# Binder changes against a toluene tolerance protein, one mutant at a time

The binder covers a face of the target where helices, strands and a loop come together. Oily side chains sit there among several arginines, so a partner has to offer both nonpolar surface and negative charge. The target is a toluene tolerance protein from Rhodospirillales, possibly one domain of it, and the binder is an 81-residue minibinder.

Target sequence: MEAIGRFTLGRYWNVATPAQQTEYQALFRKMVVNVYAQRFGDYKGQKFEVKSARPVGNEDVLVSSFIIPTDGSDNIQVDWRVRNRGGSFKIVDVLVAGVSMSVTQRSDFSSVIQRGGGKLDVLIDYLKQKS

Starting binder: SNMTKEEITERFERNIKRYKRRIKQWKRHIKGTDEQIKEAGEEEKEEKEFLESNKEESELALYRTKRSMKRAKRRYRRAIQ

This is the structural model for those sequences.
Amino acid sequence: MEAIGRFTLGRYWNVATPAQQTEYQALFRKMVVNVYAQRFGDYKGQKFEVKSARPVGNEDVLVSSFIIPTDGSDNIQVDWRVRNRGGSFKIVDVLVAGVSMSVTQRSDFSSVIQRGGGKLDVLIDYLKQKS
Amino acid sequence: SNMTKEEITERFERNIKRYKRRIKQWKRHIKGTDEQIKEAGEEEKEEKEFLESNKEESELALYRTKRSMKRAKRRYRRAIQ
């Protein structure tokens, strides 16, 4: 979770104070839980099947899975990017139908900060409102 | 299982609209990922590799979606002949 939060803040991580980094990570974690609970908590009768795993990048594995919608629409491929560092396995990204959630979130956060004049506190306030 | 030609057409049109929306979404996502790759510096090699691999996955998803739309169009033409 910390690696994803740091990635999604991009270049603004390096100008954040330790206090801002700590507060941001707590807010980011809460937002991720809320967003994923909303997206996947409403699925009824969904079937989740791990289909395959393949290496991506230098140290990651992409674990492919599918959600079968009840309305007859196409299956939704959900891929879990798992990083292994020293035997510690962590999810570092989720791809929904090929769309990286971390890359998307990084773009959104950058837009919020830029609209706020480049100030990280604007994003922190934004995340407080969403929590 | 015995749908009318009108029902087959209505379902097909909904599916094509859905495919076109996904294609637009993928193109936008790929463009955004490219912009992040260009912003990554040389010291951000790990980040750049992460972004490039994500872009590759999005390009594959775009290709699959276009291919699925082609197959749906062929299936539709056969169904209404």
């Amino acid at each position: 979770m910390e690696a994803i939060g740091r990635f999604t803040l991009g270049r603004y991580w390096n100008v954040a104070t330790p206090a801002q980094q700590t507060e941001y990570q707590a807010l980011f974690r809460k937002m991720v839980v809320n967003v994923y609970a909303q997206r996947f908590g409403d699925y009824k009768g969904q079937k989740f099947e791990v289909k395959s795993a393949r290496p991506v990048g230098n140290e990651d594995v992409l674990v492919s899975s599918f959600i079968i919608p009840t309305d007859g629409s196409d299956n939704i491929q959900v891929d879990w990017r798992v990083r292994n560092r020293g035997g510690s396995f962590k999810i570092v990204d989720v791809l929904v139908a090929g769309v990286s959630m971390s890359v998307t979130q990084r773009s959104d956060f950058s837009s919020v900060i830029q609209r706020g004049g480049g100030k990280l506190d604007v994003l922190i306030d934004y995340l407080k409102q969403k929590s | 299982s015995n749908m009318t030609k009108e029902e087959i057409t209505e379902r097909f049109e909904r599916n094509i609209k859905r495919y076109k929306r996904r294609i637009k979404q993928w193109k936008r996502h790929i463009k955004g990922t490219d912009e992040q790759i260009k912003e990554a510096g040389e010291e951000e090699k790990e980040e750049k590799e992460f972004l490039e691999s994500n872009k590759e996955e999005s390009e594959l998803a775009l290709y699959r979606t276009k291919r699925s739309m082609k197959r749906a169009k062929r299936r539709y033409r056969r169904a209404i002949q």

Two helices of the binder did the work at the start. On helix 1, W26 and H29 lay against the target's loop at A97 to S100, T33 touched the target's V103, and Q36 reached V103 and R106. On helix 2, F50 and L51 covered the target's F7, E47 paired with its R106, and E57 paired with its R54. Every structure and every outcome below was computed, not measured, so experiments could turn out differently.

Each mutant is compared with the reference, meaning the best design up to that point.

## 1. R22K

This change was on helix 1 of the binder, where R22 made only marginal contact with the target's D74. Once R22K was introduced, the binder was predicted to become neither tighter nor weaker, and the reference stayed as it was. K22 had no lasting contact with the target. The swap kept the positive charge at a position that was doing little, which probably explains the flat result.

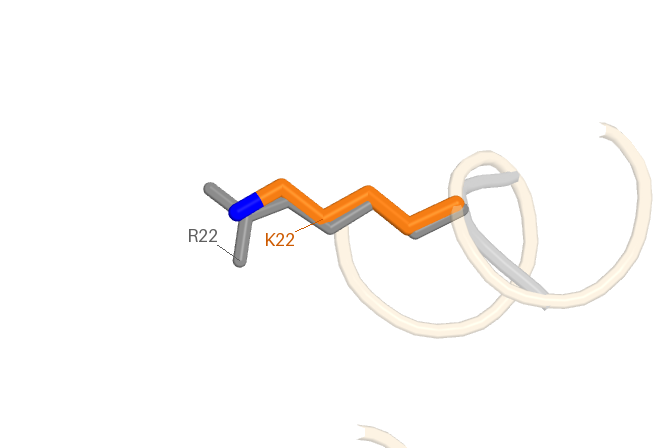
Close-up of R22K, with the old side chain in gray and the new one in orange, the old binder laid onto the new pose, and no target residue (these would be blue) close enough to be drawn. These views use one predicted model apiece and draw its polar contacts as dashes; only those that persist from model to model count as bonds in the text.

## 2. E47Q and L51E

Both changes were on helix 2. E47 packed on the target's F7 and formed a salt bridge with its R106, while L51 packed on F7 as well. With E47Q and L51E tried together, binding to the target dropped, per the model, and the pair was not carried forward. The model gave no placement of Q47 or E51 that could be trusted, so there were no new contacts to read. One change removed a charge that faced an arginine and the other put a charge beside a phenylalanine. This mutant alone can't say which mattered.

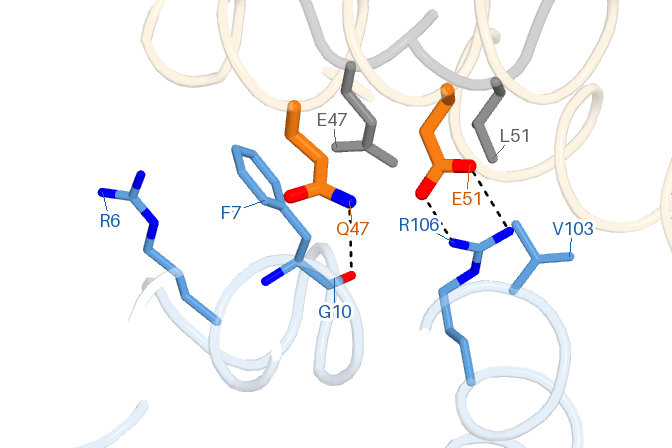
Close-up of E47Q and L51E, with the target's R6, F7, G10, V103 and R106.

## 3. L51T

Here L51, the helix 2 leucine resting on the target's F7, became a smaller and more polar residue. Predicted binding to the target under L51T was preserved, and the reference did not change. T51 only grazed F7 and V103. Nearby, the binder's E44 picked up salt bridges with the target's R11 and R106, and Q36 gained a hydrogen bond to S107, while E47 lost its bridge to R106. Those new polar contacts may have made up for the thinner packing.

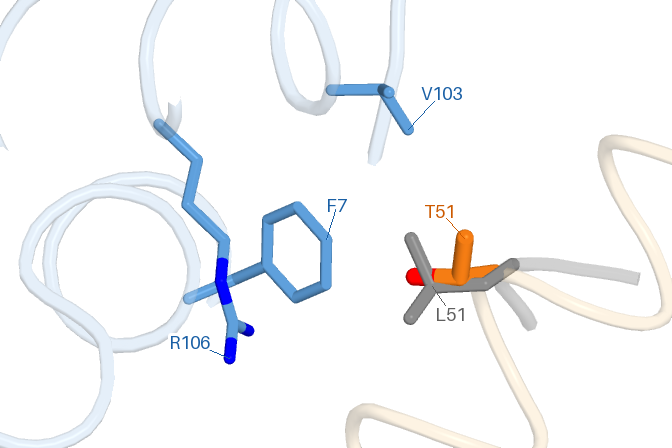
Close-up of L51T, with the target's F7, V103 and R106.

## 4. Q36R

Q36, on helix 1, hydrogen-bonded to the backbone of the target's V103 and packed on R106. Predicted binding to the target after Q36R: reduced, tentatively. The reference was kept. R36 had no reliable position in the model. A likely reason is charge, since the change set a new arginine next to the target's R106.

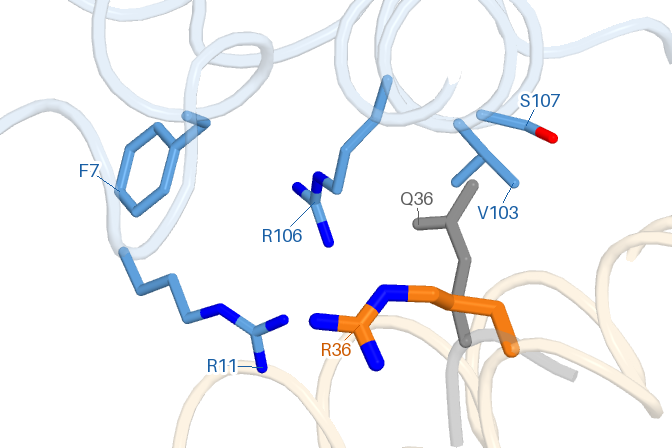
Close-up of Q36R, with the target's F7, R11, V103, R106 and S107.

## 5. L51E

This was one half of the second mutant, now on its own, at the leucine that packed on the target's F7. Versus the reference, the L51E variant was probably the weaker binder, by the model's estimate, and it was dropped. E51 could not be placed with confidence. A charged side chain is a poor substitute for leucine against F7, which probably accounts for the loss. L51E was therefore enough by itself to weaken predicted binding, and the share owed to E47Q in the earlier pair stayed unknown.

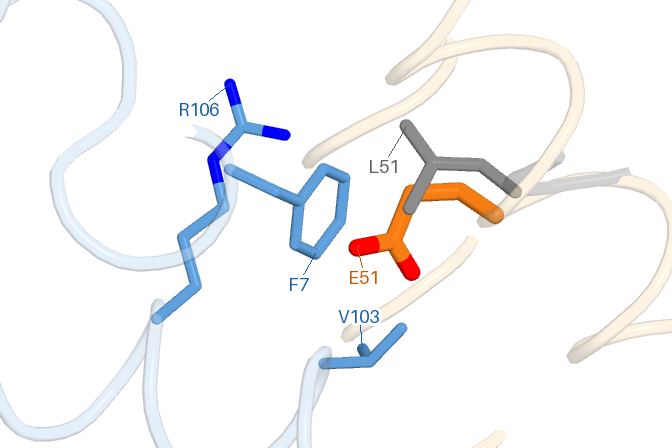
Close-up of L51E, the variant laid onto the earlier design's pose, with the target's F7, V103 and R106.

## 6. Q36M

The same helix 1 glutamine, which bonded to the backbone of V103 and lay on R106, now became an uncharged, nonpolar residue of similar length. Once Q36M was introduced, the binder was predicted to be neither tighter nor weaker, so the reference held. M36 packed on the target's V103, R106 and S107. The binder's N54 also switched its hydrogen bond from D93 to S100. Packing by methionine probably offset the lost hydrogen bond, and unlike arginine it brought no positive charge toward R106.

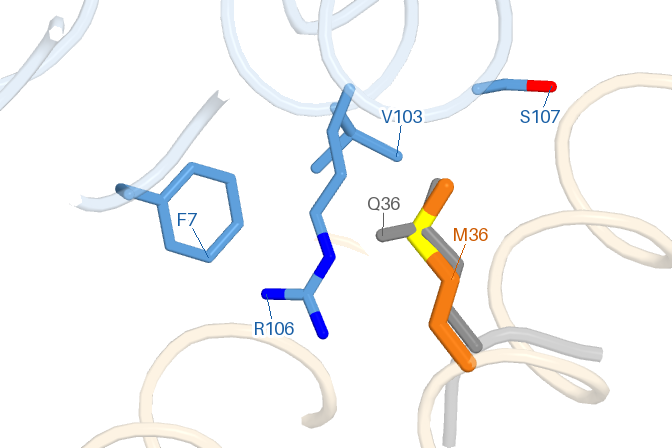
Close-up of Q36M, with the target's F7, V103, R106 and S107.

## 7. Y19D and T33A

Both changes were on helix 1. Y19 had no steady contact with the target, and T33 packed on V103. With Y19D and T33A tried together, binding to the target held steady, per the model, and the reference was retained. D19 also touched nothing, and A33 kept only a faint contact with V103. W26 traded its packing on A97 for a hydrogen bond to that residue's backbone, and Q36 gained one to S107. The simplest reading is that neither original side chain contributed much, although a gain and a loss could have cancelled.

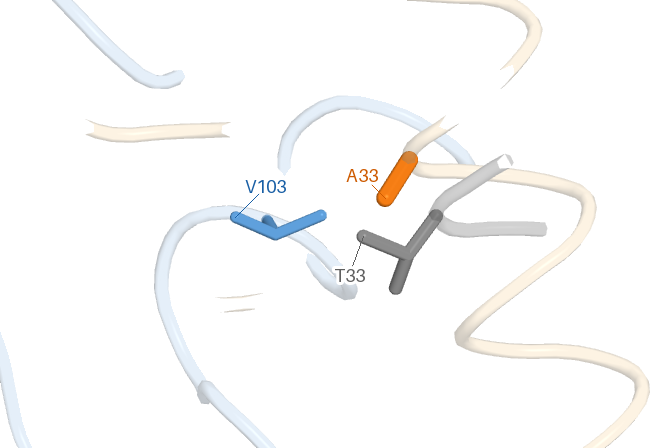
Close-up of T33A, with the target's V103.

## 8. L51F

Position 51 on helix 2 came up again, this time with a larger, aromatic side chain in place of the leucine on the target's F7. Predicted binding to the target under L51F was impaired, and the change was not kept. F51 had no dependable pose. Since the nonpolar character was preserved, size is the likelier problem: phenylalanine may be too bulky for this spot.

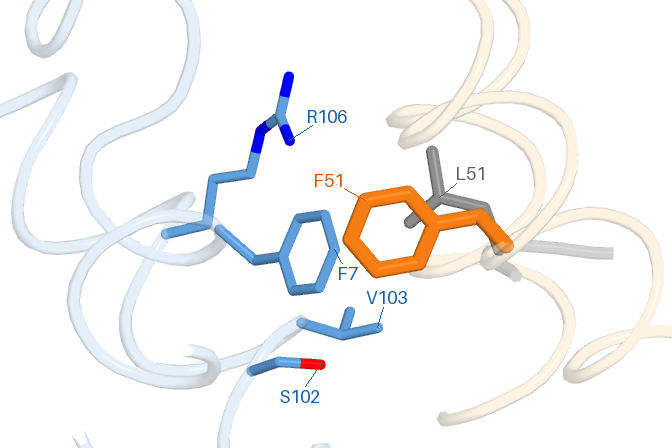
Close-up of L51F, with the target's F7, S102, V103 and R106.

## 9. L51P

Proline was next at the same leucine, still in contact with the target's F7 in the reference. Predicted binding to the target after L51P: reduced, tentatively. The reference stood. Again the model offered no trustworthy contacts for the new residue. Proline tends to disrupt a helix, and position 51 lies within helix 2, so damage to the binder's own fold is a reasonable suspicion.

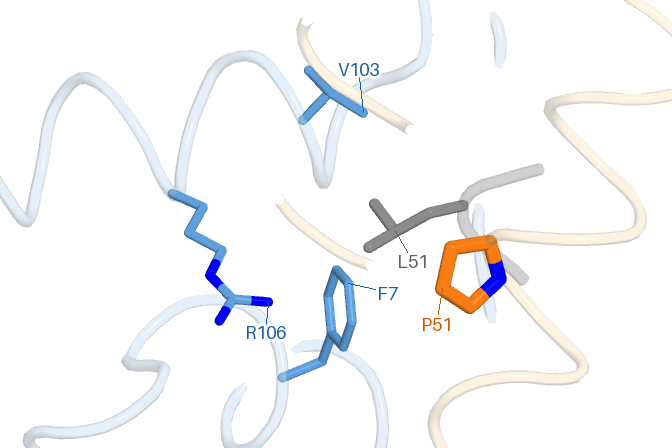
Close-up of L51P, with the target's F7, V103 and R106.

## 10. Q36K and A61P

Q36K returned to the helix 1 glutamine that held the target's V103 and R106. A61P fell on helix 2, where A61 had no steady contact with the target. Versus the reference, the Q36K and A61P variant was probably the weaker binder, as modelled, and it was set aside. Neither new residue was placed with confidence. Lysine brought positive charge toward R106, as arginine had, and proline may have disturbed helix 2. The two effects can't be separated here.

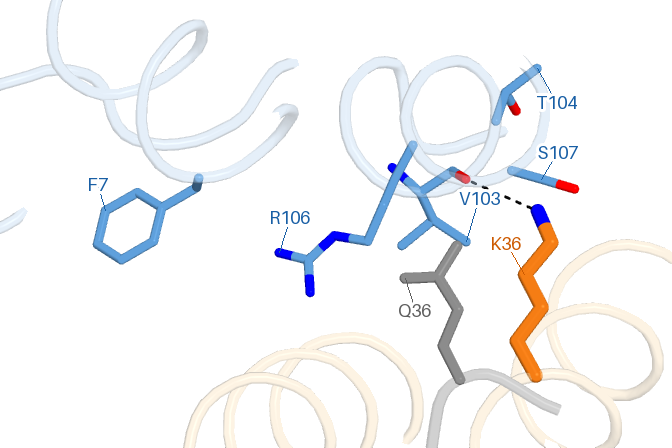
Close-up of Q36K, with the target's F7, V103, T104, R106 and S107.

## 11. R22Q

R22, the helix 1 residue that just reached the target's D74, this time lost its charge. Once R22Q was introduced, the binder was predicted to become tighter, and the mutant became the new reference. Q22 itself had no steady contact with the target. Elsewhere, E44 gained a salt bridge with R106 and E57 packed on V56, but W26 lost its packing on A97, E47 its bridge to R106, and E49 its hydrogen bond to N58. These contacts don't explain the gain.

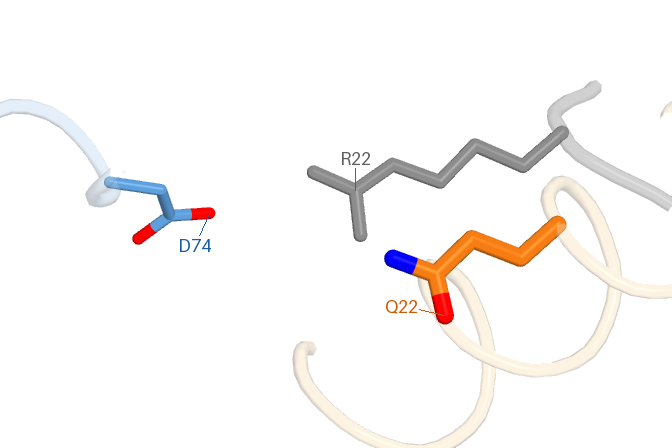
Close-up of R22Q, with the target's D74.

## 12. E47D

In the new reference, E47 on helix 2 packed on the target's F7 but no longer paired with R106. The change shortened the side chain and kept its negative charge. With E47D tried, binding to the target rose, per the model, and D47 was carried forward on top of Q22. D47 packed on both F7 and R106 and formed a salt bridge with R106, while Q36 added packing on S107. The restored charge pairing is the probable reason.

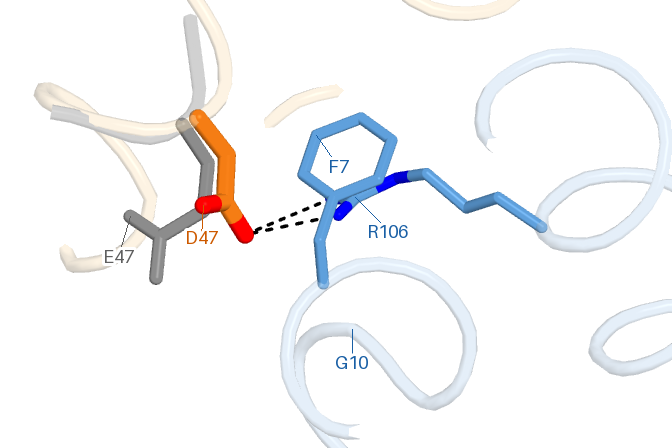
Close-up of E47D, with the target's F7, G10 and R106.

## 13. F50L and E57V

Both residues were on helix 2. F50 packed on the target's F7, R81 and D93, while E57 formed a salt bridge with R54 and packed on V56. Predicted binding to the target under F50L and E57V was impaired, and the reference remained in place. L50 kept F7 and R81 but lost D93. V57 packed on L62 and L95 and gave up the bridge to R54. W26 gained contacts with A97, while Q36 lost S107 and N54 lost V103. A smaller side chain at 50 and a missing charge at 57 could each have hurt, and this mutant does not separate them.

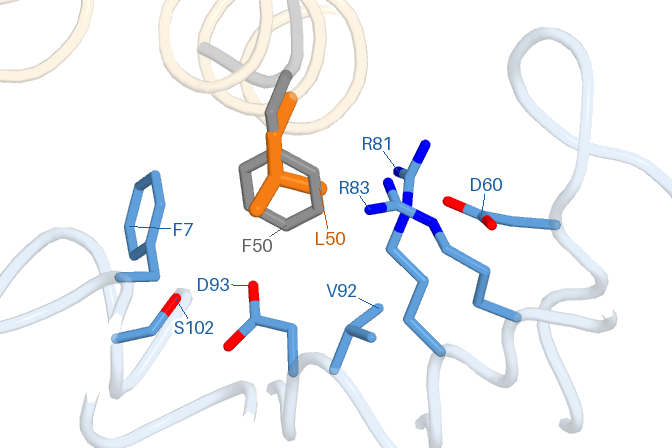
Close-up of F50L, with the target's F7, D60, R81, R83, V92, D93 and S102.

## 14. N15A

N15 sat on helix 1 with no steady contact to the target. Predicted binding to the target after N15A: unchanged, tentatively. The reference kept its asparagine. A15 touched nothing either, which fits the result.

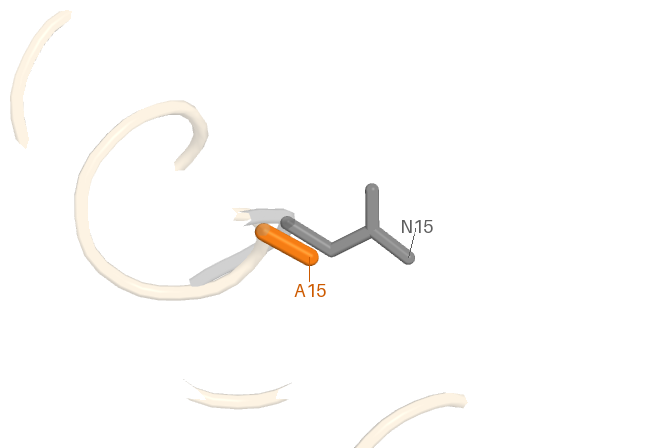
Close-up of N15A, with no target residue close enough to be drawn.

## 15. W26N and S53F

W26, on helix 1, packed on the target's G98. S53, on helix 2, hydrogen-bonded to R81. Versus the reference, the W26N and S53F variant was probably the stronger binder, and by a large predicted margin, so both changes were carried forward. N26 hydrogen-bonded to the backbone of A97, and F53 packed on V56 and L62. The binder's R11 and R14 also reached the loop at G72 and D71, and its R64 no longer crowded the target's R54. The new aromatic contact with two nonpolar residues is an attractive explanation, but the changes came together and neither can claim the gain.

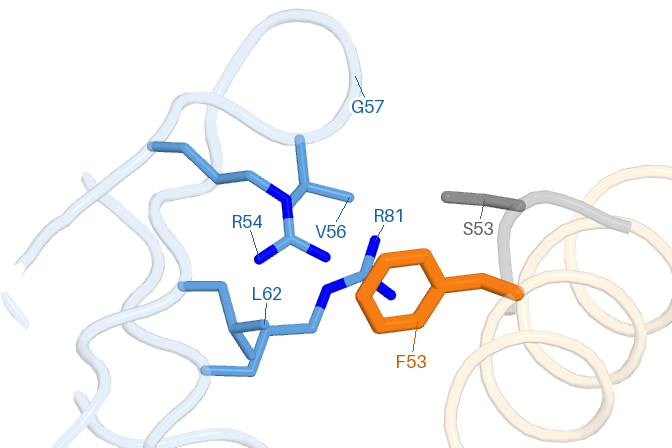
Close-up of S53F, with the target's R54, V56, G57, L62 and R81.

## 16. N15A, on the new reference

The same change now met a different setting, because N15 hydrogen-bonded to the target's D74 and packed on it. Once N15A was introduced, the binder was again predicted to be neither tighter nor weaker, and N15 stayed. A15 had no steady contact, and the binder's R11 and R14 lost their holds on G72 and D71. Losing all of these without a predicted penalty suggests that this edge of the interface added little.

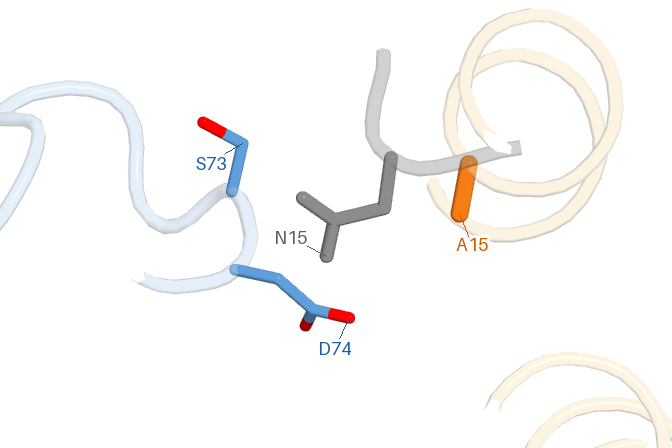
Close-up of N15A, with the target's S73 and D74.

## The best design

The strongest prediction belonged to the mutant that added W26N and S53F to R22Q and E47D. It was expected to bind far better than the starting design.

Final binder: SNMTKEEITERFERNIKRYKRQIKQNKRHIKGTDEQIKEAGEEEKEDKEFLEFNKEESELALYRTKRSMKRAKRRYRRAIQ

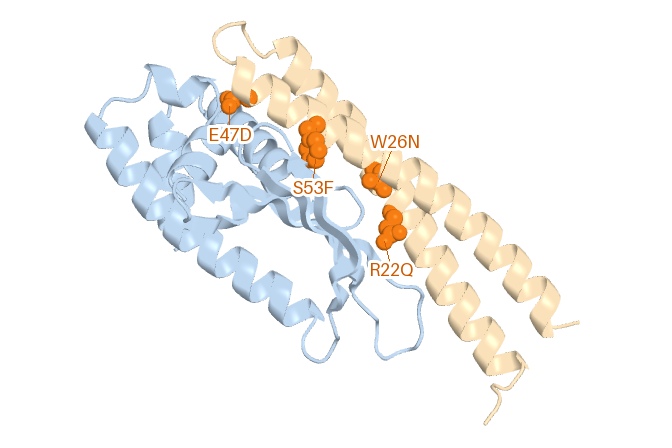
The whole final complex, target in pale blue and binder in pale orange, with the side chains that differ from the start shown as orange spheres.

## What this target wants from a binder

The predictions favor a nonpolar center on helix 2. Position 51, over the target's F7, suited leucine and tolerated threonine, while glutamate, phenylalanine and proline were all predicted to be worse. That argues for a modest, uncharged side chain that leaves the helix intact. F50, which covered F7, R81 and D93, is best left alone, though its one test was paired with E57V. Phenylalanine at 53, against V56 and L62, looks promising, with the caveat that it arrived alongside W26N.

Around that center, the target's arginines call for acids. Aspartate at 47 was predicted to beat glutamate for pairing with R106, and E57 opposite R54 is worth keeping, though it was never tested alone. At position 36, near R106, an uncharged residue is favored: glutamine and methionine came out level, arginine looked worse, and so did lysine when combined with A61P.

On helix 1, glutamine at 22 was favored over arginine or lysine for reasons the contacts don't reveal. Position 15 tolerated alanine even when its asparagine touched D74, so contacts with that loop seem a poor place to look for gains. The things to avoid are added positive charge near R106, and charge, bulk or proline at position 51.